# Designing a minibinder for a thioredoxin family protein

The target is a thioredoxin family protein from a Chloroflexota bacterium.

Target sequence: MRVELLWSAGCPHAREARALVDEVARALRLSPRVAEIAVEDEAAGRRLCFPGSPTIRVDGVDVEPGWEPCSDCTPRCRVYSTPAGLSGLPERGWVERALRSAAP

Starting binder: QTKISKEVIEAIEEKFKDASERYQKKAKSIIEKIKKKGLISKKEKEKILKLILQARWEKNKQYSKEEMEELLELFNKQ

A model of the two together, with the target as the first chain:
């Protein structure tokens, strides 16, 4: 399976998002191939359908349930609406579900 | 939906003080609705927060972890 971490230098939490992927993969005894992709401008944001930093995709699918394609795709910071409130990171459980679903 | 205080509304408006006219107009539309109701929904929090982040990116400003956490806390304490 392939995991993509899309990030923008202007926003925090990319390292934390990577750590989250690594922790969940370790817990599931998975070794995903992780690609870290810097999104540097609006053109890259549109090409990658980037809804903000950080974004985690597993086999091309965003980990957020019910995610929507960006309309402006600017390389801005992303806000996730989680059960615990608004956050700069996706829920651990979303990452876990995505990795489990993609596992052989 | 939750009640929203005058202090939080003013803090939100301050985030758009230096924004371009397009983001000021978009924010004003949502903020006026919230003021009339005295309530803010989860979707409205998300939309306003996304506008703040877009406006700041348009002005080439970066976010520290501390700034991002403070911004999120403004909306999570409602």
């Amino acid at each position: 399976m392939r995991v993509e971490l899309l990030w923008s230098a202007g926003c925090p939490h990319a390292r934390e998002a990577r750590a989250l992927v690594d922790e969940v993969a370790r817990a599931l005894r998975l070794s995903p191939r992780v690609a870290e992709i810097a999104v540097e401008d609006e053109a890259a944001g549109r090409r990658l359908c980037f809804p903000g930093s950080p974004t985690i995709r597993v086999d091309g699918v965003d980990v957020e349930p019910g995610w929507e394609p960006c309309s402006d795709c600017t390389p801005r910071c992303r806000v996730y609406s989680t059960p615990a409130g608004l956050s700069g990171l996706p829920e651990r459980g979303w990452v876990e579900r995505a990795l489990r679903s993609a596992a052989p | 939906q939750t009640k929203i205080s005058k202090e939080v509304i003013e803090a939100i408006e301050e985030k758009f003080k230096d924004a371009s006219e397009r983001y000021q107009k978009k924010a004003k539309s949502i903020i006026e609705k919230i003021k009339k109701k005295g309530l803010i929904s989860k979707k409205e929090k998300e939309k306003i927060l996304k506008l703040i982040l877009q406006a700041r990116w348009e002005k080439n400003k970066q976010y520290s972890k501390e700034e991002m956490e403070e911004l999120l806390e403004l909306f999570n304490k409602q």

Every structure and outcome here is a computed prediction, not a laboratory measurement.

## Helix 4 and the preceding loop

Q: Say we engineer K65R and L72F into the binder. Is the prediction a gain, a loss or no real change in binding?

A: A gain, and this variant becomes the parent sequence. Arg65 keeps lysine's salt bridge to target Glu16. Phe72 covers target Val79, Leu86 and Ser87, as leucine does, and also reaches Gly88. The larger ring may fill this patch better, though either change could be responsible.

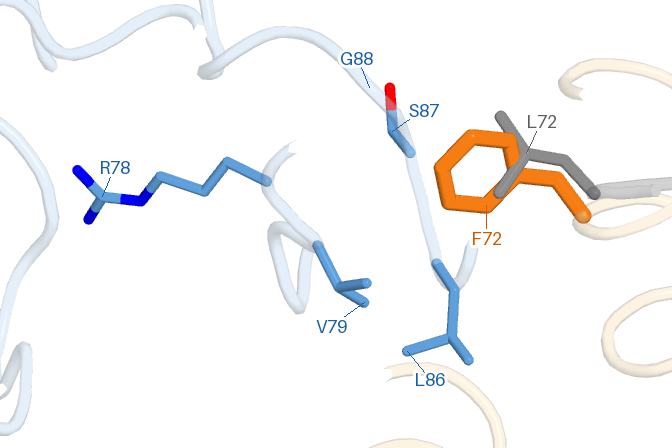
L72F beside target Val79, Leu86, Ser87 and Gly88, with the old side chain gray, the new one orange and the target's residues blue. Here and below, any dashes link polar atoms that lie close in one sampled model; the description keeps to bonds found in a majority of the models.

Q: Would Q62E with F75A tighten or loosen the predicted grip?

A: Loosen it, so the parent sequence stays. Loop position 62 only grazes target Gly10 either way. In helix 4, alanine gives up most of Phe75's contact with target Leu86, a plausible cost, although the added charge may also matter.

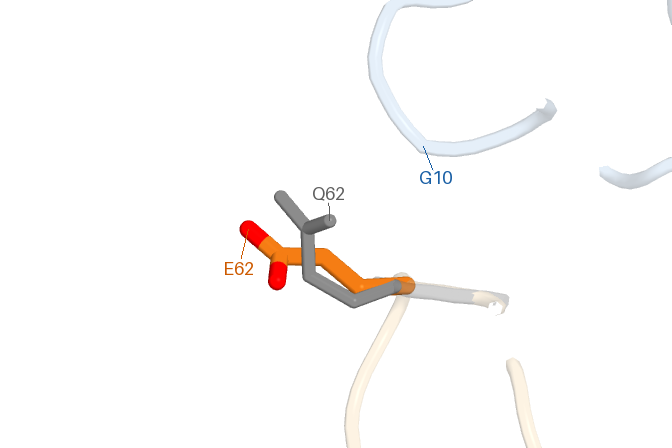
Q62E near target Gly10.

Q: What is the computed verdict on W57Y with F72Y?

A: Detrimental, and neither is kept. Tyr57 in helix 3 retains tryptophan's contacts with target Thr74 and Pro75. Tyr72 gains a hydrogen bond to the target's Gly88 backbone but leaves Val79, perhaps a poor trade for nonpolar packing.

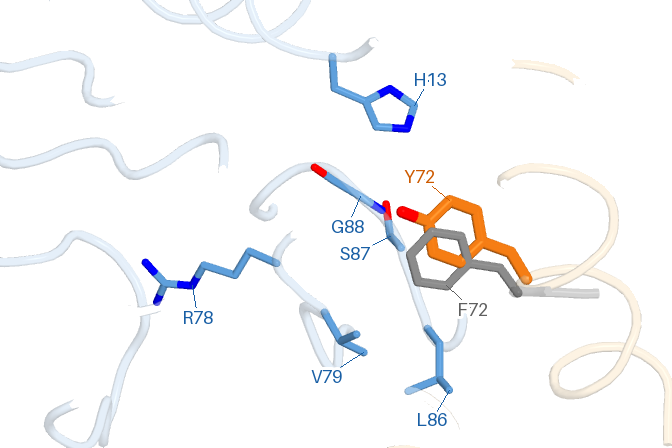
F72Y among target Val79, Leu86, Ser87 and Gly88.

Q: Suppose we introduce Q62I alone. Does predicted binding rise, fall or hold steady?

A: It falls, so Gln62 stays. Both side chains merely brush target Gly10, and the contacts do not explain the loss.

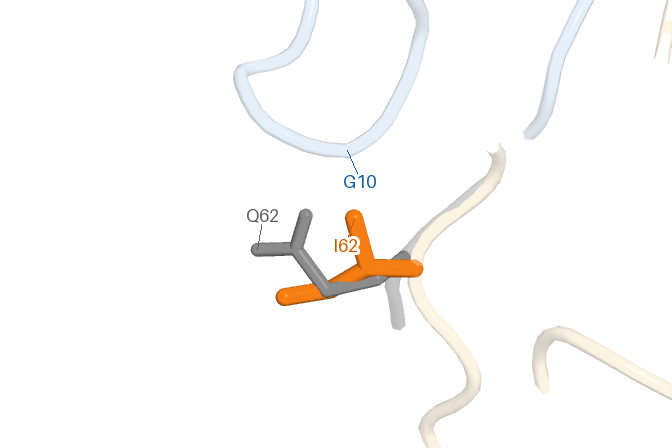
Q62I near target Gly10.

Q: Would K61L with N76Q strengthen or weaken the modelled hold?

A: Weaken it, and both are dropped. Leu61 loses lysine's faint contact with target Gly10. In helix 4, Asn76 lies against target Gly85 and Leu86 and hydrogen-bonds to the Leu86 backbone. Glutamine loses that bond and most of the contact, suggesting that the shorter amide fits better.

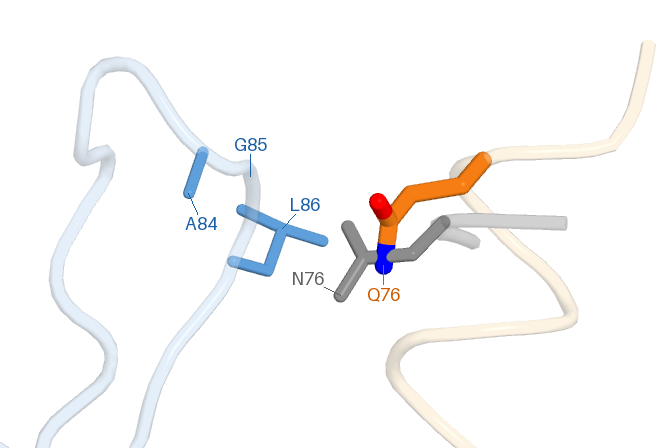
N76Q beside target Gly85 and Leu86.

## Helix 3 and its neighbors

Q: What is the predicted verdict on W57A?

A: Strongly detrimental, so Trp57 stays. Its broad ring rests on target Thr74 and Pro75, whereas alanine only skims Pro75 and Arg76. Binder Leu53, Gln54 and Arg65 lose contacts too. This single change suggests that the ring helps seat the surrounding interface.

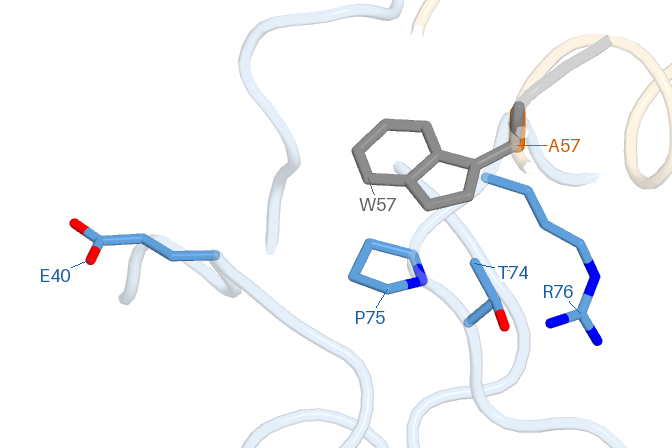
W57A beside target Thr74, Pro75 and Arg76.

Q: Say we make W57F and Y63F together. Should we expect a gain, a loss or no real change?

A: A large predicted loss, leaving the parent sequence in place. Phe57 touches target Pro75 and Arg76 but loses Thr74. In the loop, Phe63 keeps tyrosine's backbone hydrogen bond to target Gly10 and its contact with Cys77, but loses Cys11 and Arg76. Keeping both positions aromatic is apparently not enough.

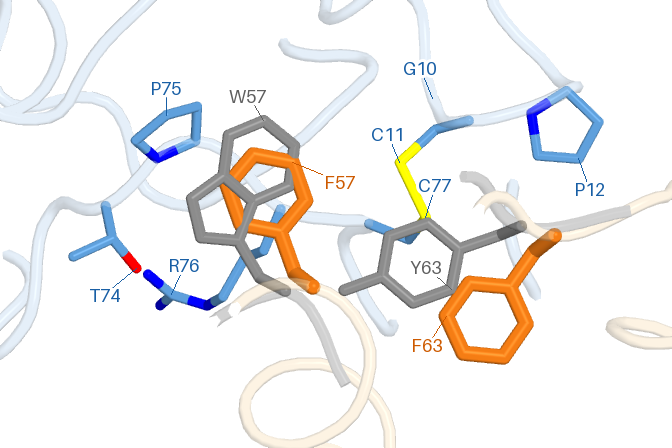
W57F and Y63F near target Gly10, Cys11 and Thr74 through Cys77.

Q: Would K45Y with R65A tighten or loosen the computed grip?

A: Loosen it, and neither carries forward. Tyr45 in helix 3 settles against target Leu86, which lysine hardly reaches. Ala65 still touches target Pro12 but cannot form a salt bridge with Glu16. Losing that charge pair may outweigh the new packing.

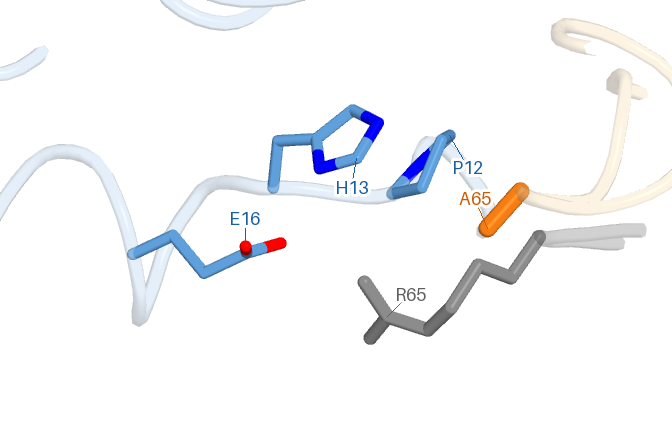
R65A near target Pro12, His13 and Glu16.

Q: What verdict does the prediction give on W57E with F75Y?

A: Strongly detrimental, and both are discarded. No reliable binding arrangement emerges, so new contacts cannot be read. Replacing the ring over target Thr74 and Pro75 with a charge is a likely cause, though a hydroxyl added near target Leu86 could contribute.

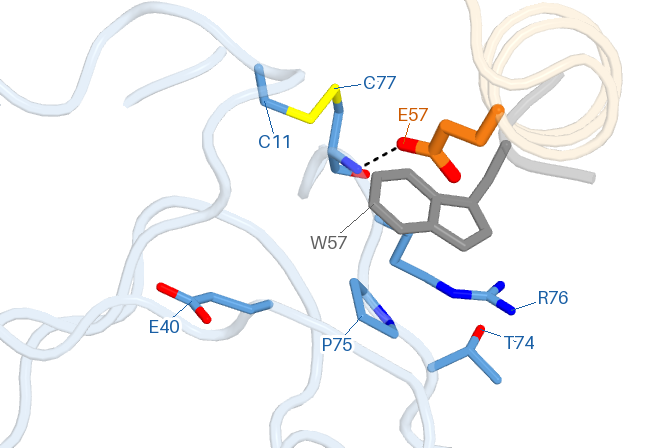
W57E, with target Thr74, Pro75 and Arg76.

Q: Imagine building in W57R and Q62F. Does modelled binding gain, lose or stay level?

A: It loses heavily, so the parent sequence stands. Phe62 makes fuller contact than glutamine, covering target Gly10 and Cys11. Arg57 hydrogen-bonds to the target's Pro75 backbone but lacks tryptophan's packing, and binder Gln54 loses its bond to target Asp72. The new contacts seem unable to replace the ring.

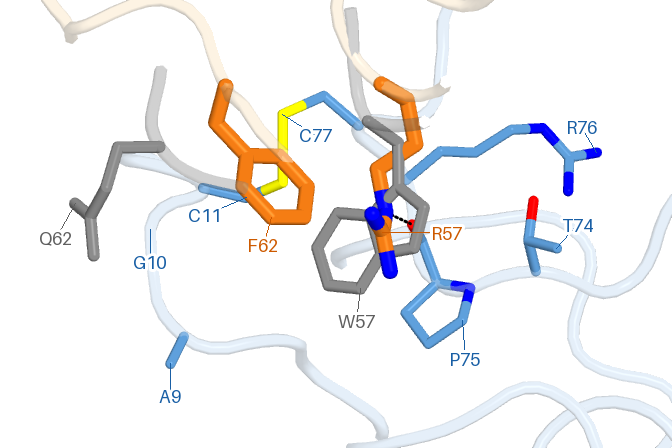
W57R and Q62F near target Gly10, Cys11 and Pro75.

## Around the target's Gly10, Pro12 and Cys77

Q: Would M68V tighten or loosen the predicted hold?

A: Tighten it, and Val68 joins the parent sequence. Like methionine, this helix 4 residue touches target Pro12 and Cys77. Meanwhile, binder Trp57 adds contacts with target Asp41 and Arg76 and a hydrogen bond to the Pro75 backbone. The compact side chain may let the binder settle more favorably, even though binder Phe75 and Asn76 lose some packing.

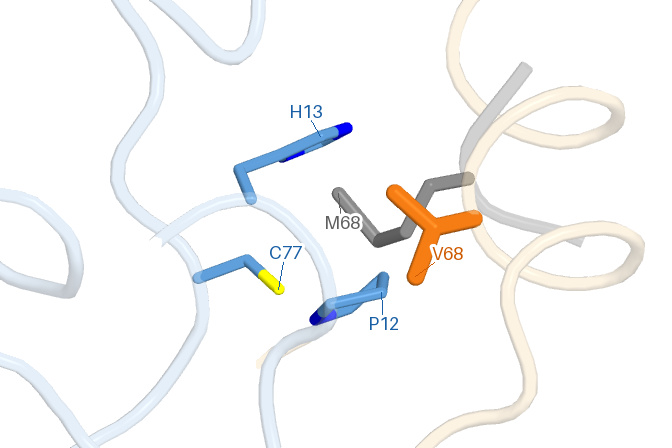
M68V beside target Pro12, His13 and Cys77.

Q: What is the modelled verdict on Q62M with F72M?

A: Strongly detrimental, and neither is adopted. The binder finds no dependable placement. In the parent sequence, Gln62 touches target Gly10 and Phe72 spans target Val79 and Leu86 through Gly88. Flexible methionine may replace that ring poorly, but the two effects cannot be separated.

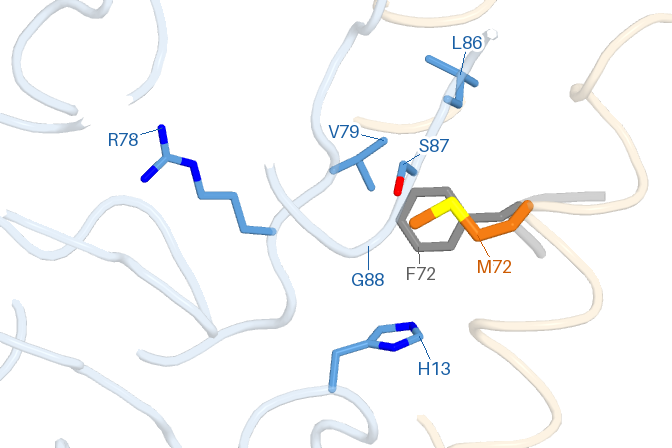
F72M, with target Val79, Leu86, Ser87 and Gly88.

Q: Say we engineer in R22E and Y63K. Is a gain, a loss or no real change predicted?

A: A large loss, so both are set aside. Again, the modelled placement is too uncertain to interpret. Glu22 in helix 2 might repel target Glu42, which arginine just reaches. Lys63 might bring an unwelcome positive charge near target Arg76, where tyrosine otherwise sits.

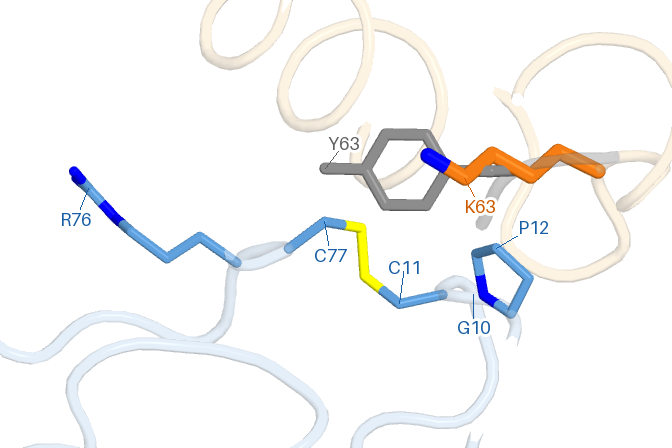
Y63K, with target Gly10, Cys11, Arg76 and Cys77.

## Around the target's Asp72 to Val79

Q: Would L53F with Q54S strengthen or weaken the computed grip?

A: Strengthen it, and both helix 3 changes enter the parent sequence. Phe53 keeps leucine's contacts with target Arg76 and Cys77 and extends to Val79. Ser54 gives up glutamine's packing but hydrogen-bonds to target Thr74 as well as Asp72. Binder Tyr23 also comes to rest on Asp72. A larger ring beside a smaller polar group seems to suit this surface, though neither is tested alone.

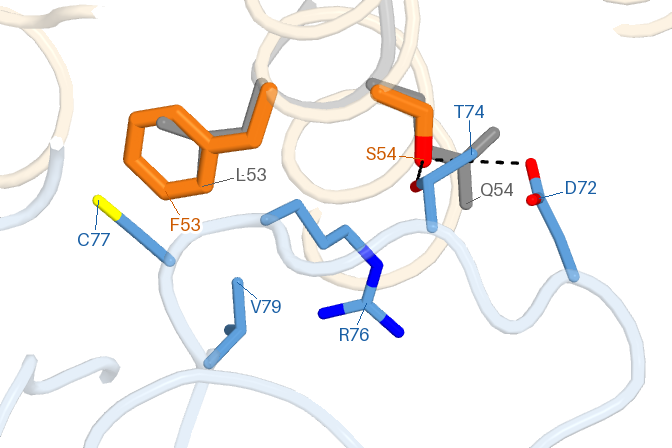
L53F and Q54S beside target Asp72, Thr74, Arg76, Cys77 and Val79.

Q: What is the expected verdict on S54I with R65T?

A: Strongly detrimental in the prediction, so neither stays. Ile54 leans on target Asp72 and Arg76 but cannot make serine's hydrogen bonds, and binder Tyr23 loses Asp72 too. Thr65 only brushes target Pro12 and His13, with no salt bridge to Glu16. Removing polar partners from both acidic residues probably explains the drop.

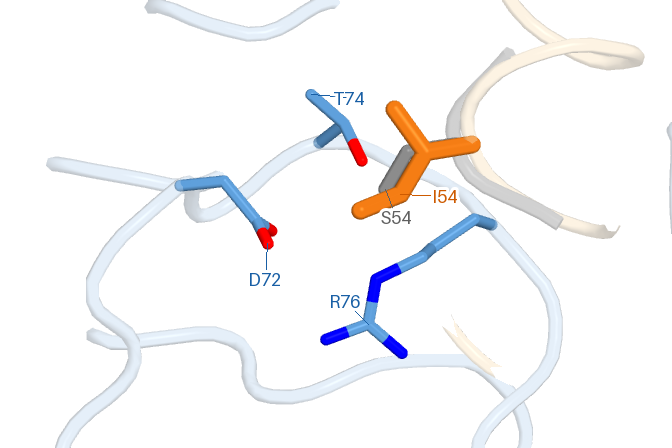
S54I beside target Asp72, Thr74 and Arg76.

Q: Suppose we put in Y63P. Is the prediction a gain, a loss or no real change?

A: No real change, and the parent sequence keeps Tyr63. Proline, which has no backbone NH, retains contact with target Cys77 but loses Cys11 and the hydrogen bond to Gly10. Binder Glu46 and Leu49 gain contacts around target Ser81 and Leu86, possibly compensating. The Gly10 bond therefore appears dispensable here.

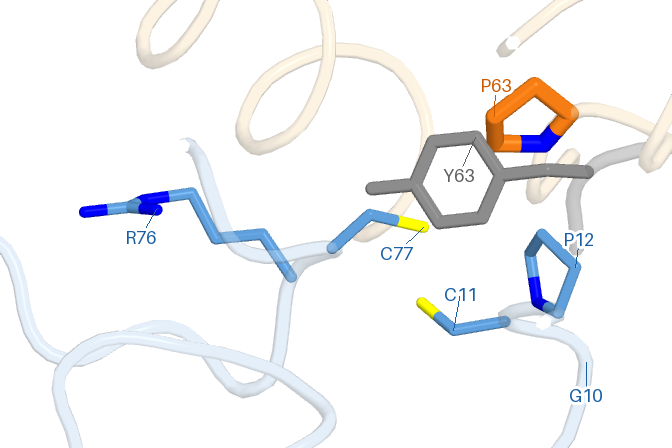
Y63P near target Gly10, Cys11 and Cys77.

## What the target wants

The best design carries L53F, Q54S, K65R, M68V and L72F. Its predicted binding is far better than the starting binder's, and its interface is modelled with confidence.

Final binder: QTKISKEVIEAIEEKFKDASERYQKKAKSIIEKIKKKGLISKKEKEKILKLIFSARWEKNKQYSREEVEELFELFNKQ

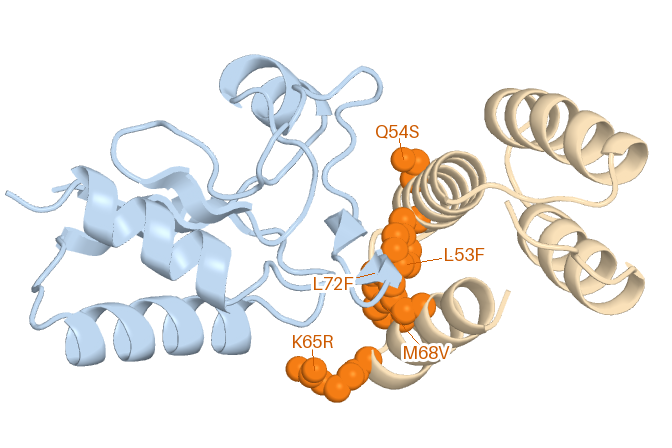
The final complex, with the target pale blue, the binder pale orange and side chains that differ from the start as orange spheres.

The predictions favor an interface carried by binder helices 3 and 4. The clearest preference is Trp57 over target Thr74 and Pro75, since every variant replacing it fares worse. Phe53 and Phe72 share target Val79, with Phe72 also covering Leu86, while compact Val68 suits target Pro12.

The favored polar partners are Ser54 for target Asp72 and Thr74, positively charged Arg65 for target Glu16, and Asn76 for the target's Leu86 backbone. Evidence for these and for the phenylalanines comes from paired changes, so it is less certain. In the binder's loop, position 63 tolerates proline as well as tyrosine, and no variant replacing Gln62 improves.

The predictions argue against shrinking or charging position 57, leaving target Asp72 and Glu16 without partners, and giving up established packing for a new contact elsewhere without checking what is lost.